User: The target is ADP-ribosyl cyclase/cyclic ADP-ribose hydrolase from Vitis vinifera.

Target sequence: MASTSTKTSSSSSNLPHKYDVFMSFRGGDTRTNFVDHLYAGLVANGFHTFRDDEQLERGGEISSQLLDAIEESHIFLVVFSENYADSRWCLNELLAIINSTEFARDKSRIVLPIFYHVNPSDVRHQRGSYATRHTSPVEDADEDEVAIIENWKNALTAAANLSGYHVDPNT

Starting antibody Fv, numbered sequentially along each chain: VH: QVQLVQSGAEVKKPGASVKVSCKASGYNFVNAFIHWVRQAPGQGLEWMGYININSGKTKYNEKFKGKATMTSDTSASTAYMELSSLRSDDTAVYYCARDKYTSLRLLGYWGQGTTVTVSS VL: DIVMTQSPSTLSASVGDRVTITCKASQSINNKLAWYQQKPGKAPKLLISDASRLQSGVPSRFSGSGSGTEFTLTISSLQPDDFATYFCQQYYSSPTTFGQGTKLEIK

In silico complex, binder last:
């Protein structure tokens, strides 16, 4: 709470408040063994960093505070881990990030994928741990469900095609 | 920036067909859905459906099935909507629109509208 | 389909007035309500999402409130640029549906 404050109400002023870095991650996979360390390093080096902890909101819906944080951030660190694509919250957040950075092409906004103990090819093609109920529609899925899944798959592929870092278990 | 540019106004007789185009520009290849919305004179807004420009997959509001046919040309980043067997009550402004952040909910970007007038 | 009913249909007001437009849903839509502004000959413009989230670039005199079935759009001090038609939209369930509109006119 203290460092990431999900209630970062400073964005409500007439002057927009900016984050240098926005972190997207699956808390259960990476928080204590990677993300907390990376966050501490970013803060220690003077970066205003938004850490997207899992919201208390039901159903994985993106909050307005989260959308504001995305609009006010410059660098997006997306930590792809084993269970990232099993979370509607994470996938909706990624979609918002990718759409925002497409909109701001004329401005320097950067998405930086980190492949934490996952194969980038599996993220790119939605295989292995990335073949989930959120990346593979059932045969009788309605058109809205198919459309949402297609958007999530496109966001994963777009992110995985960017230059990024691979964190191997042996390193 | 995202822009949606629609084809010009059309005047048609009852029984004819019309095809309205919507050209998308800007970087939005991840969210490729174009929605169509109708506004009859002095009336509110009616959602007609959407099409994915890249795949051509569609969803129609049941009210407009059989009346409207949505297609796309991926290479031109253009969506089309064809209205068949036109009647005078098809007279309306037809908008294309896109969601700003997600594909299905909030129509943050709108085309300028295409007026279709059906009269004898 | 969820029916969205706006009131009033027409509202006459003067610059500086506080105005309120209401939107009622035929069943609960939680907070999945948007407000749009439309000027003659122009496309609608998204003002508010999630009942109360003001869109970027929209003046702070606009505000929204409500949840469930009843929602309001408030303009705290009406400006000349605000004379337009306003629509609500539910995006809780498919098909997404709009209210019939409220025309805000100069008194």
């Amino acid at each position: 709470m203290a460092s990431t404050s999900t209630k970062t109400s400073s964005s409500s002023s007439n002057l927009p408040h900016k984050y240098d870095v926005f972190m997207s991650f699956r808390g259960g996979d990476t928080r204590t063994n990677f993300v907390d360390h990376l966050y501490a390093g970013l803060v220690a080096n003077g970066f205003h960093t938004f850490r997207d902890d899992e919201q208390l909101e039901r159903g994985g819906e993106i909050s307005s505070q989260l959308l504001d944080a995305i609009e006010e951030s410059h660098i997006f660190l997306v930590v792809f881990s084993e269970n990232y694509a099993d979370s509607r919250w994470c996938l909706n957040e990624l979609l918002a990030i990718i759409n925002s950075t497409e909109f701001a092409r004329d401005k320097s906004r950067i998405v930086l994928p980190i492949f934490y103990h996952v194969n980038p090819s599996d993220v790119r093609h939605q295989r292995g741990s990335y073949a989930t109920r959120h990346t593979s529609p059932v045969e009788d899925a309605d058109e809205d469900e198919v459309a949402i899944i297609e958007n999530w798959k496109n966001a994963l592929t777009a992110a995985a095609n960017l230059s990024g870092y691979h964190v191997d278990p042996n390193t | 920036q995202v822009q949606l540019v629609q084809s010009g106004a059309e005047v048609k007789k009852p029984g004819a067909s019309v095809k309205v185009s919507c050209k998308a520009s800007g970087y939005n290849f991840v969210n490729a859905f174009i929605h169509w919305v109708r506004q009859a004179p002095g009336q509110g807004l009616e959602w007609m459906g959407y099409i994915n420009i890249n795949s051509g997959k569609t969803k129609y509001n049941e009210k407009f099935k059989g009346k409207a046919t949505m297609t796309s040309d991926t290479s031109a980043s253009t969506a089309y909507m064809e209205l068949s067997s036109l009647r005078s009550d098809d007279t309306a402004v037809y908008y294309c629109a896109r969601d700003k952040y997600t594909s299905l909910r909030l129509l943050g970007y709108w085309g300028q509208g295409t007026t279709v007038t059906v009269s004898s | 389909d969820i029916v969205m009913t706006q009131s009033p249909s027409t509202l006459s007001a003067s610059v500086g007035d506080r105005v309120t437009i209401t939107c009622k849903a035929s069943q609960s839509i939680n907070n999945k309500l948007a407000w749009y502004q439309q000027k003659p000959g122009k496309a609608p413009k998204l003002l508010i999402s999630d009942a109360s989230r003001l869109q970027s670039g929209v003046p702070s005199r606009f505000s929204g409130s409500g949840s469930g079935t009843e929602f309001t759009l408030t303009i705290s001090s009406l400006q000349p640029d605000d004379f337009a038609t306003y629509f609500c939209q539910q995006y809780y369930s498919s098909p997404t549906t709009f209210g019939q509109g409220t025309k805000l006119e100069i008194k």

Reply: All structures and binding effects here come from computation rather than measurement.

User: Does heavy-chain T102G/L104P leave affinity intact?

Reply: No, predicted affinity drops. Heavy-chain L104 nestles against target D144, A147 and I148, while heavy-chain T102 grazes target L95. The candidate has no reliable pose. Proline may cost packing or distort CDR-H3, but neither edit is tested alone.

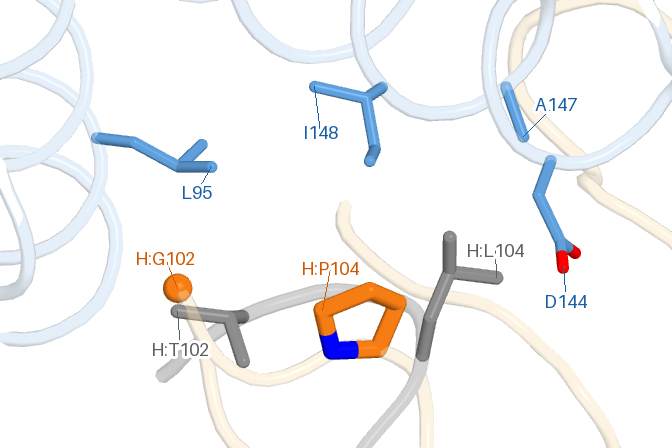
Heavy-chain T102G/L104P overlaid on the parent pose, with old side chains gray, new ones orange and target L95, D144, A147 and I148 blue. Each close-up shows one of several predicted models, with close polar atoms joined by dashes; the text follows the consensus of the predictions, so the two can differ.

User: What happens to affinity with heavy-chain N31E/L104I and light-chain N30S?

Reply: Predicted affinity falls sharply, and no dependable pose emerges. Heavy-chain N31 lightly touches target N99 and N151, and light-chain N30 has no stable contact. The added charge, or isoleucine's different branching, may fit poorly.

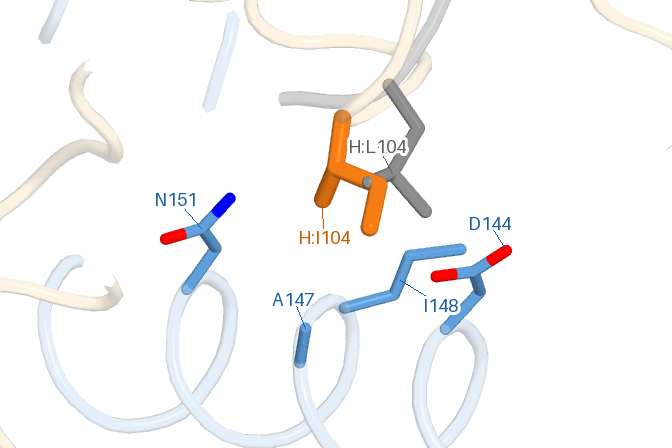
Heavy-chain L104I beside target D144, A147, I148 and N151.

User: Is binding impaired by heavy-chain Y101I/Y109F?

Reply: Yes, predicted binding is impaired, and the pose is uncertain. Heavy-chain Y101 rests on target L67 and E71, hydrogen-bonding to E71 and, through its backbone, to N99. Heavy-chain Y109 only brushes target F103, so losing the first tyrosine seems the likelier cost.

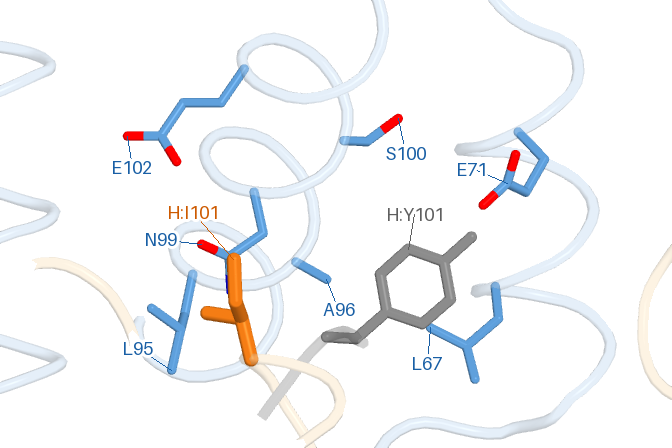
Heavy-chain Y101I overlaid on the parent pose near target L67, E71 and N99.

User: Explain briefly how heavy-chain Y101V/G108A changes binding.

Reply: It severely erodes predicted binding, leaving no trustworthy pose. Valine probably cannot reach the surface tyrosine covers. Heavy-chain G108 has no lasting contact, though alanine could constrain the loop.

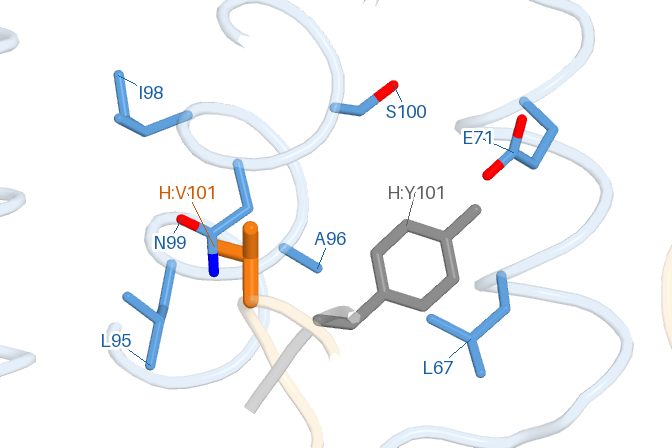
Heavy-chain Y101V overlaid on the parent pose near target L67, E71 and N99.

User: Does heavy-chain A32P/K100L leave affinity intact?

Reply: Predicted affinity actually increases, and both edits enter the parent sequence. Proline brushes target N151 and N154, where alanine has no stable contact, and leucine gives up lysine's faint touch on target E71. Heavy-chain F29 also gains packing against target N154. Proline may steady CDR-H1, although either edit could be responsible.

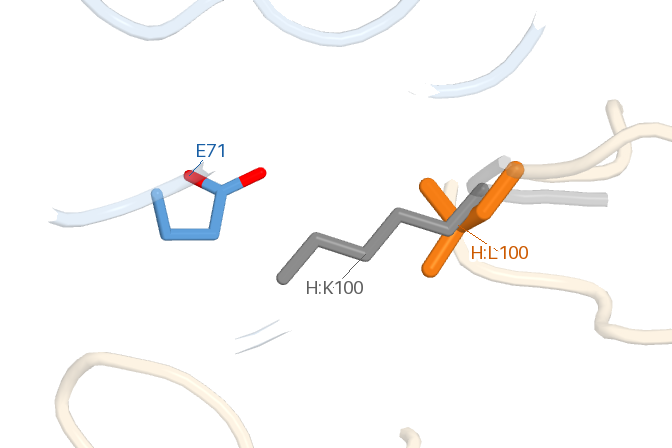
Heavy-chain K100L beside target E71.

User: What happens to affinity with heavy-chain N31D/F33L and light-chain R53K?

Reply: Computed affinity falls steeply, with no reliable pose. Heavy-chain F33 lies against target A147 and N151, and light-chain R53 against target S64 and L67, with a salt bridge to D68. Leucine and lysine may not reproduce those flat ring and guanidinium surfaces. Aspartate also adds charge near target N99 and N151.

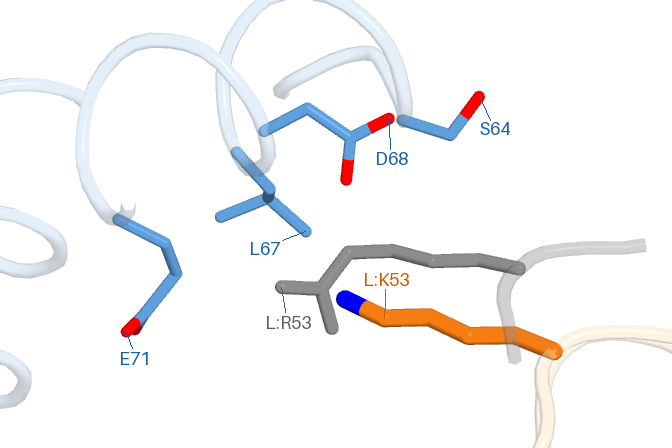
Light-chain R53K beside target S64, L67, D68 and E71.

User: Is binding impaired by heavy-chain Y109L with light-chain K32R/R53N?

Reply: Yes, modelled binding is badly impaired, and the candidate cannot be placed confidently. In the parent, heavy-chain Y109 now leans on target F103, and light-chain K32 skims target E61. Asparagine cannot keep arginine's salt bridge to target D68, one plausible cost among several.

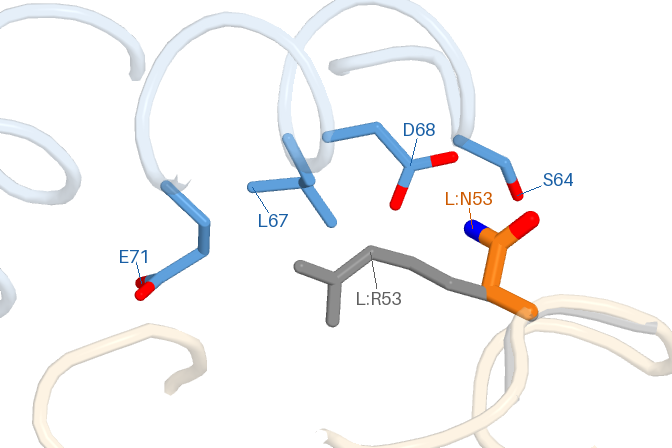
Light-chain R53N overlaid on the parent pose near target S64, L67 and D68.

User: Explain how heavy-chain N28L/T102G/R105H changes binding.

Reply: It boosts predicted binding, so all three edits join the parent sequence. Histidine packs against and hydrogen-bonds to target D144, whereas arginine has no steady partner. Glycine trades threonine's packing on target N92 and L95 for a backbone hydrogen bond to target N151, perhaps by letting the loop settle closer.

Leucine loses asparagine's hydrogen bond and packing with target E102, but heavy-chain Y27 now rests there, and heavy-chain F29 extends onto target T157 and A158. No single edit can take the credit.

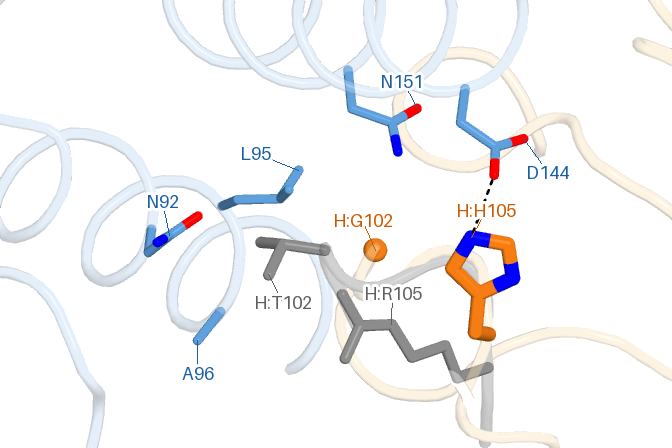
Heavy-chain T102G/R105H beside target N92, L95, D144 and N151.

User: Does heavy-chain G102S with light-chain L54V/S56Y leave affinity intact?

Reply: No, predicted affinity drops. Serine loses glycine's backbone bond to target N151 and only grazes N92, L95 and I148. In the light chain, valine drops a faint contact with target S64, while tyrosine swaps a brush with target K7 for packing on E71 and R105. That gain apparently cannot offset the losses.

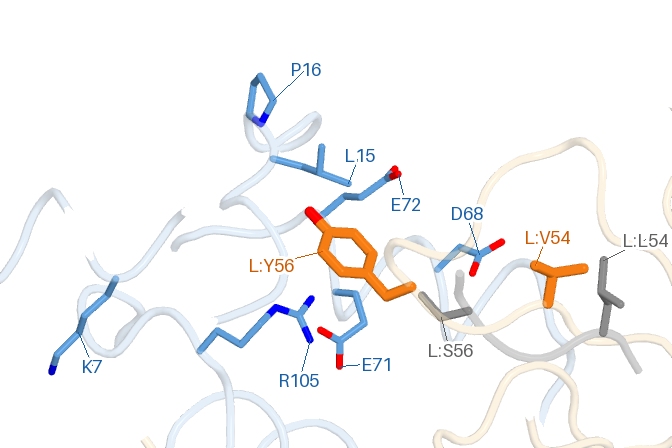
Light-chain L54V/S56Y near target K7, E71 and R105.

User: What happens to affinity when heavy-chain Y50G/K59D is introduced?

Reply: Predicted affinity plunges, and the pose changes. Heavy-chain Y50 hydrogen-bonds to target D144 and the E143 backbone, while heavy-chain K59 packs against both and salt-bridges D144. Glycine keeps no stable contact, and aspartate ends up barely reaching target S11 and F103. The acidic patch probably repels the new negative charge.

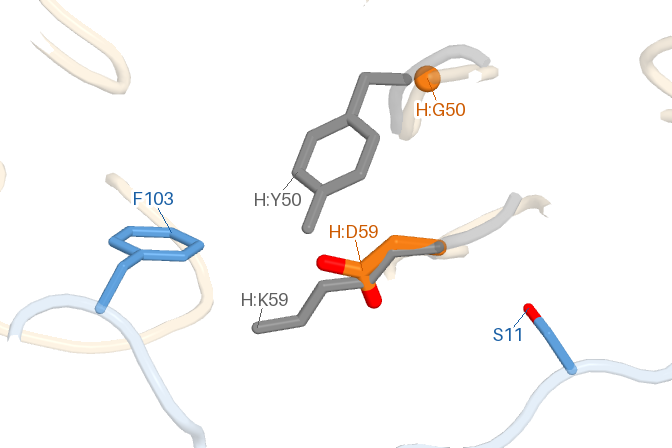
Heavy-chain Y50G/K59D near target S11 and F103, with the parent overlaid on the candidate's pose.

User: Is binding impaired by heavy-chain L28D/G102A/H105V?

Reply: Yes, predicted binding is greatly impaired, with no convincing pose. Valine cannot make histidine's side-chain hydrogen bond to target D144, and alanine may disturb glycine's approach to target N151. Heavy-chain L28 has no stable contact to lose.

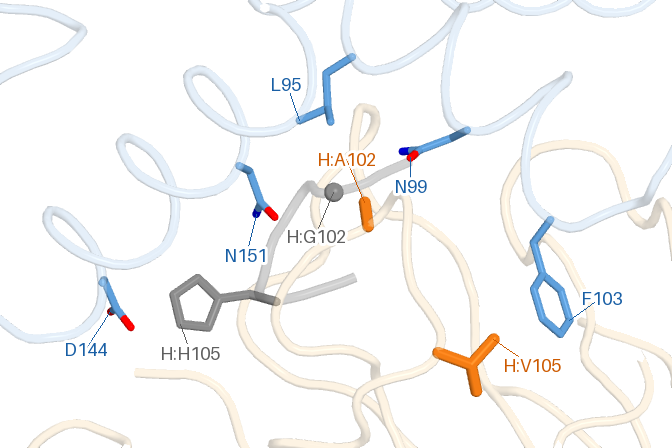
Heavy-chain G102A/H105V near target L95, D144 and N151.

User: Explain briefly how heavy-chain F33Y/K59Y changes binding.

Reply: It leaves predicted binding about as is, and the parent sequence stays. Heavy-chain Y33 keeps target A147 and exchanges packing on N151 for a hydrogen bond to E150. Heavy-chain Y59 keeps target E143 but loses the D144 salt bridge, and heavy-chain F29 leaves target A158. Gains and losses may cancel.

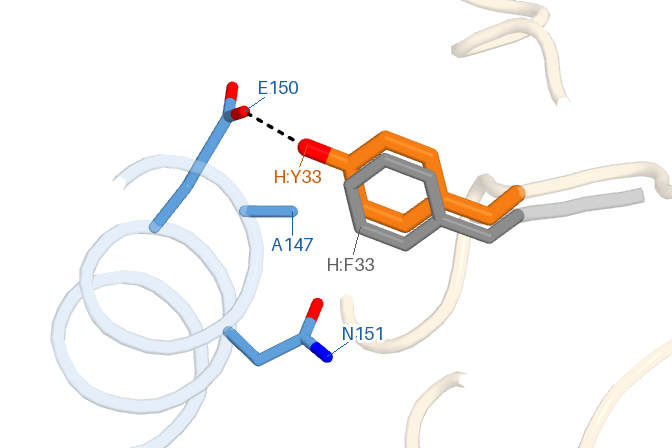
Heavy-chain F33Y beside target A147, E150 and N151.

User: Does heavy-chain F29N/Y50D with light-chain S56N leave affinity intact?

Reply: No, computed affinity drops drastically, and the pose is unresolved. The heavy-chain edits remove the ring covering target N154, T157 and A158 and put an acid where tyrosine meets target E143 and D144. Both probably matter more than light-chain S56, which just grazes target K7.

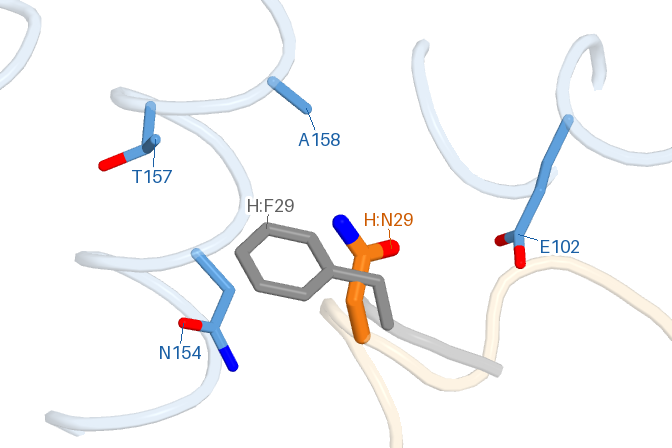
Heavy-chain F29N overlaid on the parent pose near target N154, T157 and A158.

User: What happens to affinity with heavy-chain Y50A and light-chain N31S?

Reply: Predicted affinity falls a long way. Alanine loses the hydrogen bonds to target E143 and D144, serine loses a slight touch on target E61, and heavy-chain F29 slips off target T157 and A158. New contacts, including a salt bridge from light-chain R53 to target E71, do not compensate, suggesting that the tyrosine is an anchor.

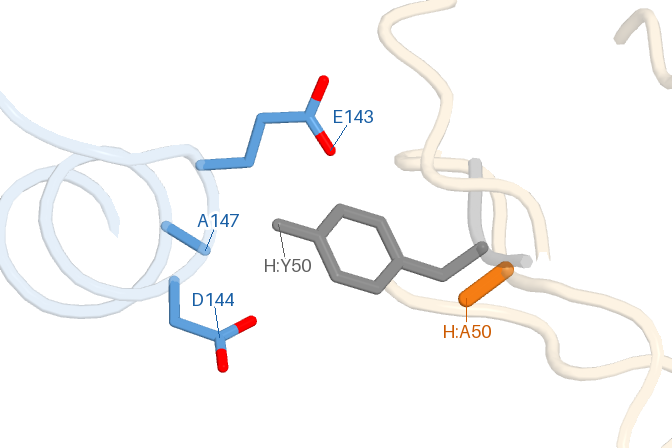
Heavy-chain Y50A beside target E143, D144 and A147.

User: Is binding impaired by heavy-chain N52F/R98N with light-chain S94D?

Reply: Yes, modelled binding is heavily impaired, with no dependable pose. Heavy-chain R98 lies against target F103, heavy-chain N52 skims target E150, and light-chain S94 skims target D144. Lost packing, added bulk and charge repulsion could each contribute.

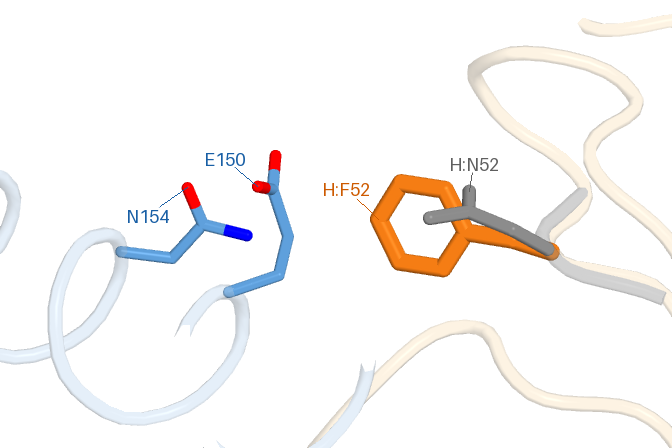
Heavy-chain N52F overlaid on the parent pose near target E150 and N154.

User: Explain how heavy-chain F29T/F33S/L104R changes binding.

Reply: It erodes predicted binding. Threonine gains hydrogen bonds to target E102 but loses the ring's packing. Serine lets go of target A147 and N151, and arginine abandons leucine's patch to graze target L67. New contacts elsewhere, such as heavy-chain K57 on target V146, seem unable to replace this hydrophobic packing.

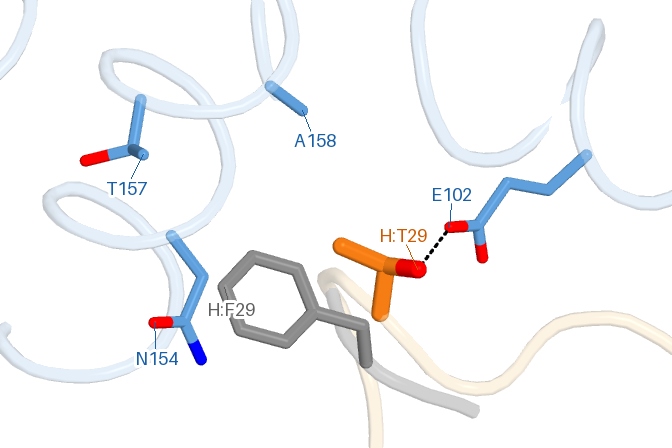
Heavy-chain F29T beside target E102, N154, T157 and A158.

User: Does heavy-chain T58Q with light-chain S94Y leave affinity intact?

Reply: No, predicted affinity drops sharply. Glutamine, like threonine, hardly touches target E143. Tyrosine presses against target D144, while heavy-chain L104 loses its packing there and heavy-chain H105 its hydrogen bond. The larger ring may displace better partners.

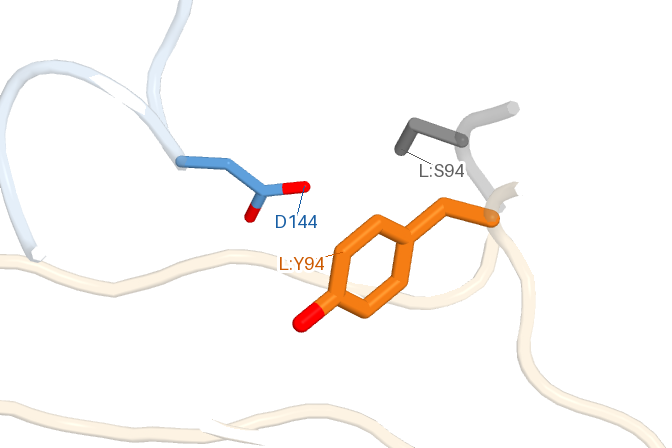
Light-chain S94Y beside target D144.

User: Which design is best overall?

Reply: The one carrying heavy-chain N28L/A32P/K100L/T102G/R105H. It is predicted to bind far better than the start, with moderate confidence in its interface.

Final sequence: VH: QVQLVQSGAEVKKPGASVKVSCKASGYLFVNPFIHWVRQAPGQGLEWMGYININSGKTKYNEKFKGKATMTSDTSASTAYMELSSLRSDDTAVYYCARDLYGSLHLLGYWGQGTTVTVSS VL: DIVMTQSPSTLSASVGDRVTITCKASQSINNKLAWYQQKPGKAPKLLISDASRLQSGVPSRFSGSGSGTEFTLTISSLQPDDFATYFCQQYYSSPTTFGQGTKLEIK

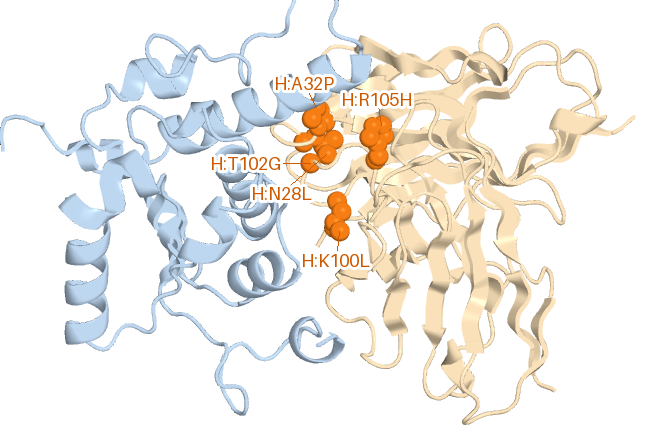
The final complex, with the target pale blue, the binder pale orange and side chains that differ from the start as orange spheres.

User: What does this target want from a binder?

Reply: The predictions favor hydrogen-bond donors around target E143 and D144, supplied by heavy-chain Y50, K59 and H105. They also favor aromatic or hydrophobic heavy-chain residues against the helices: F29 on target N154, T157 and A158, F33 on target A147 and N151, Y101 on target L67, and L104 on target D144, A147 and I148. Heavy-chain F33Y/K59Y is tolerated as a pair.

Heavy-chain P32 and G102 may help shape the loops, with glycine's backbone reaching target N151. Heavy-chain Y27 and R98 cover target F103, and light-chain R53 engages target I62 and S64.

Because the edits come in groups, these preferences are inferences. The predictions argue against placing acids near target E143 and D144, crowding D144 from the light chain, replacing heavy-chain G102 or L104, and shrinking the aromatic anchors.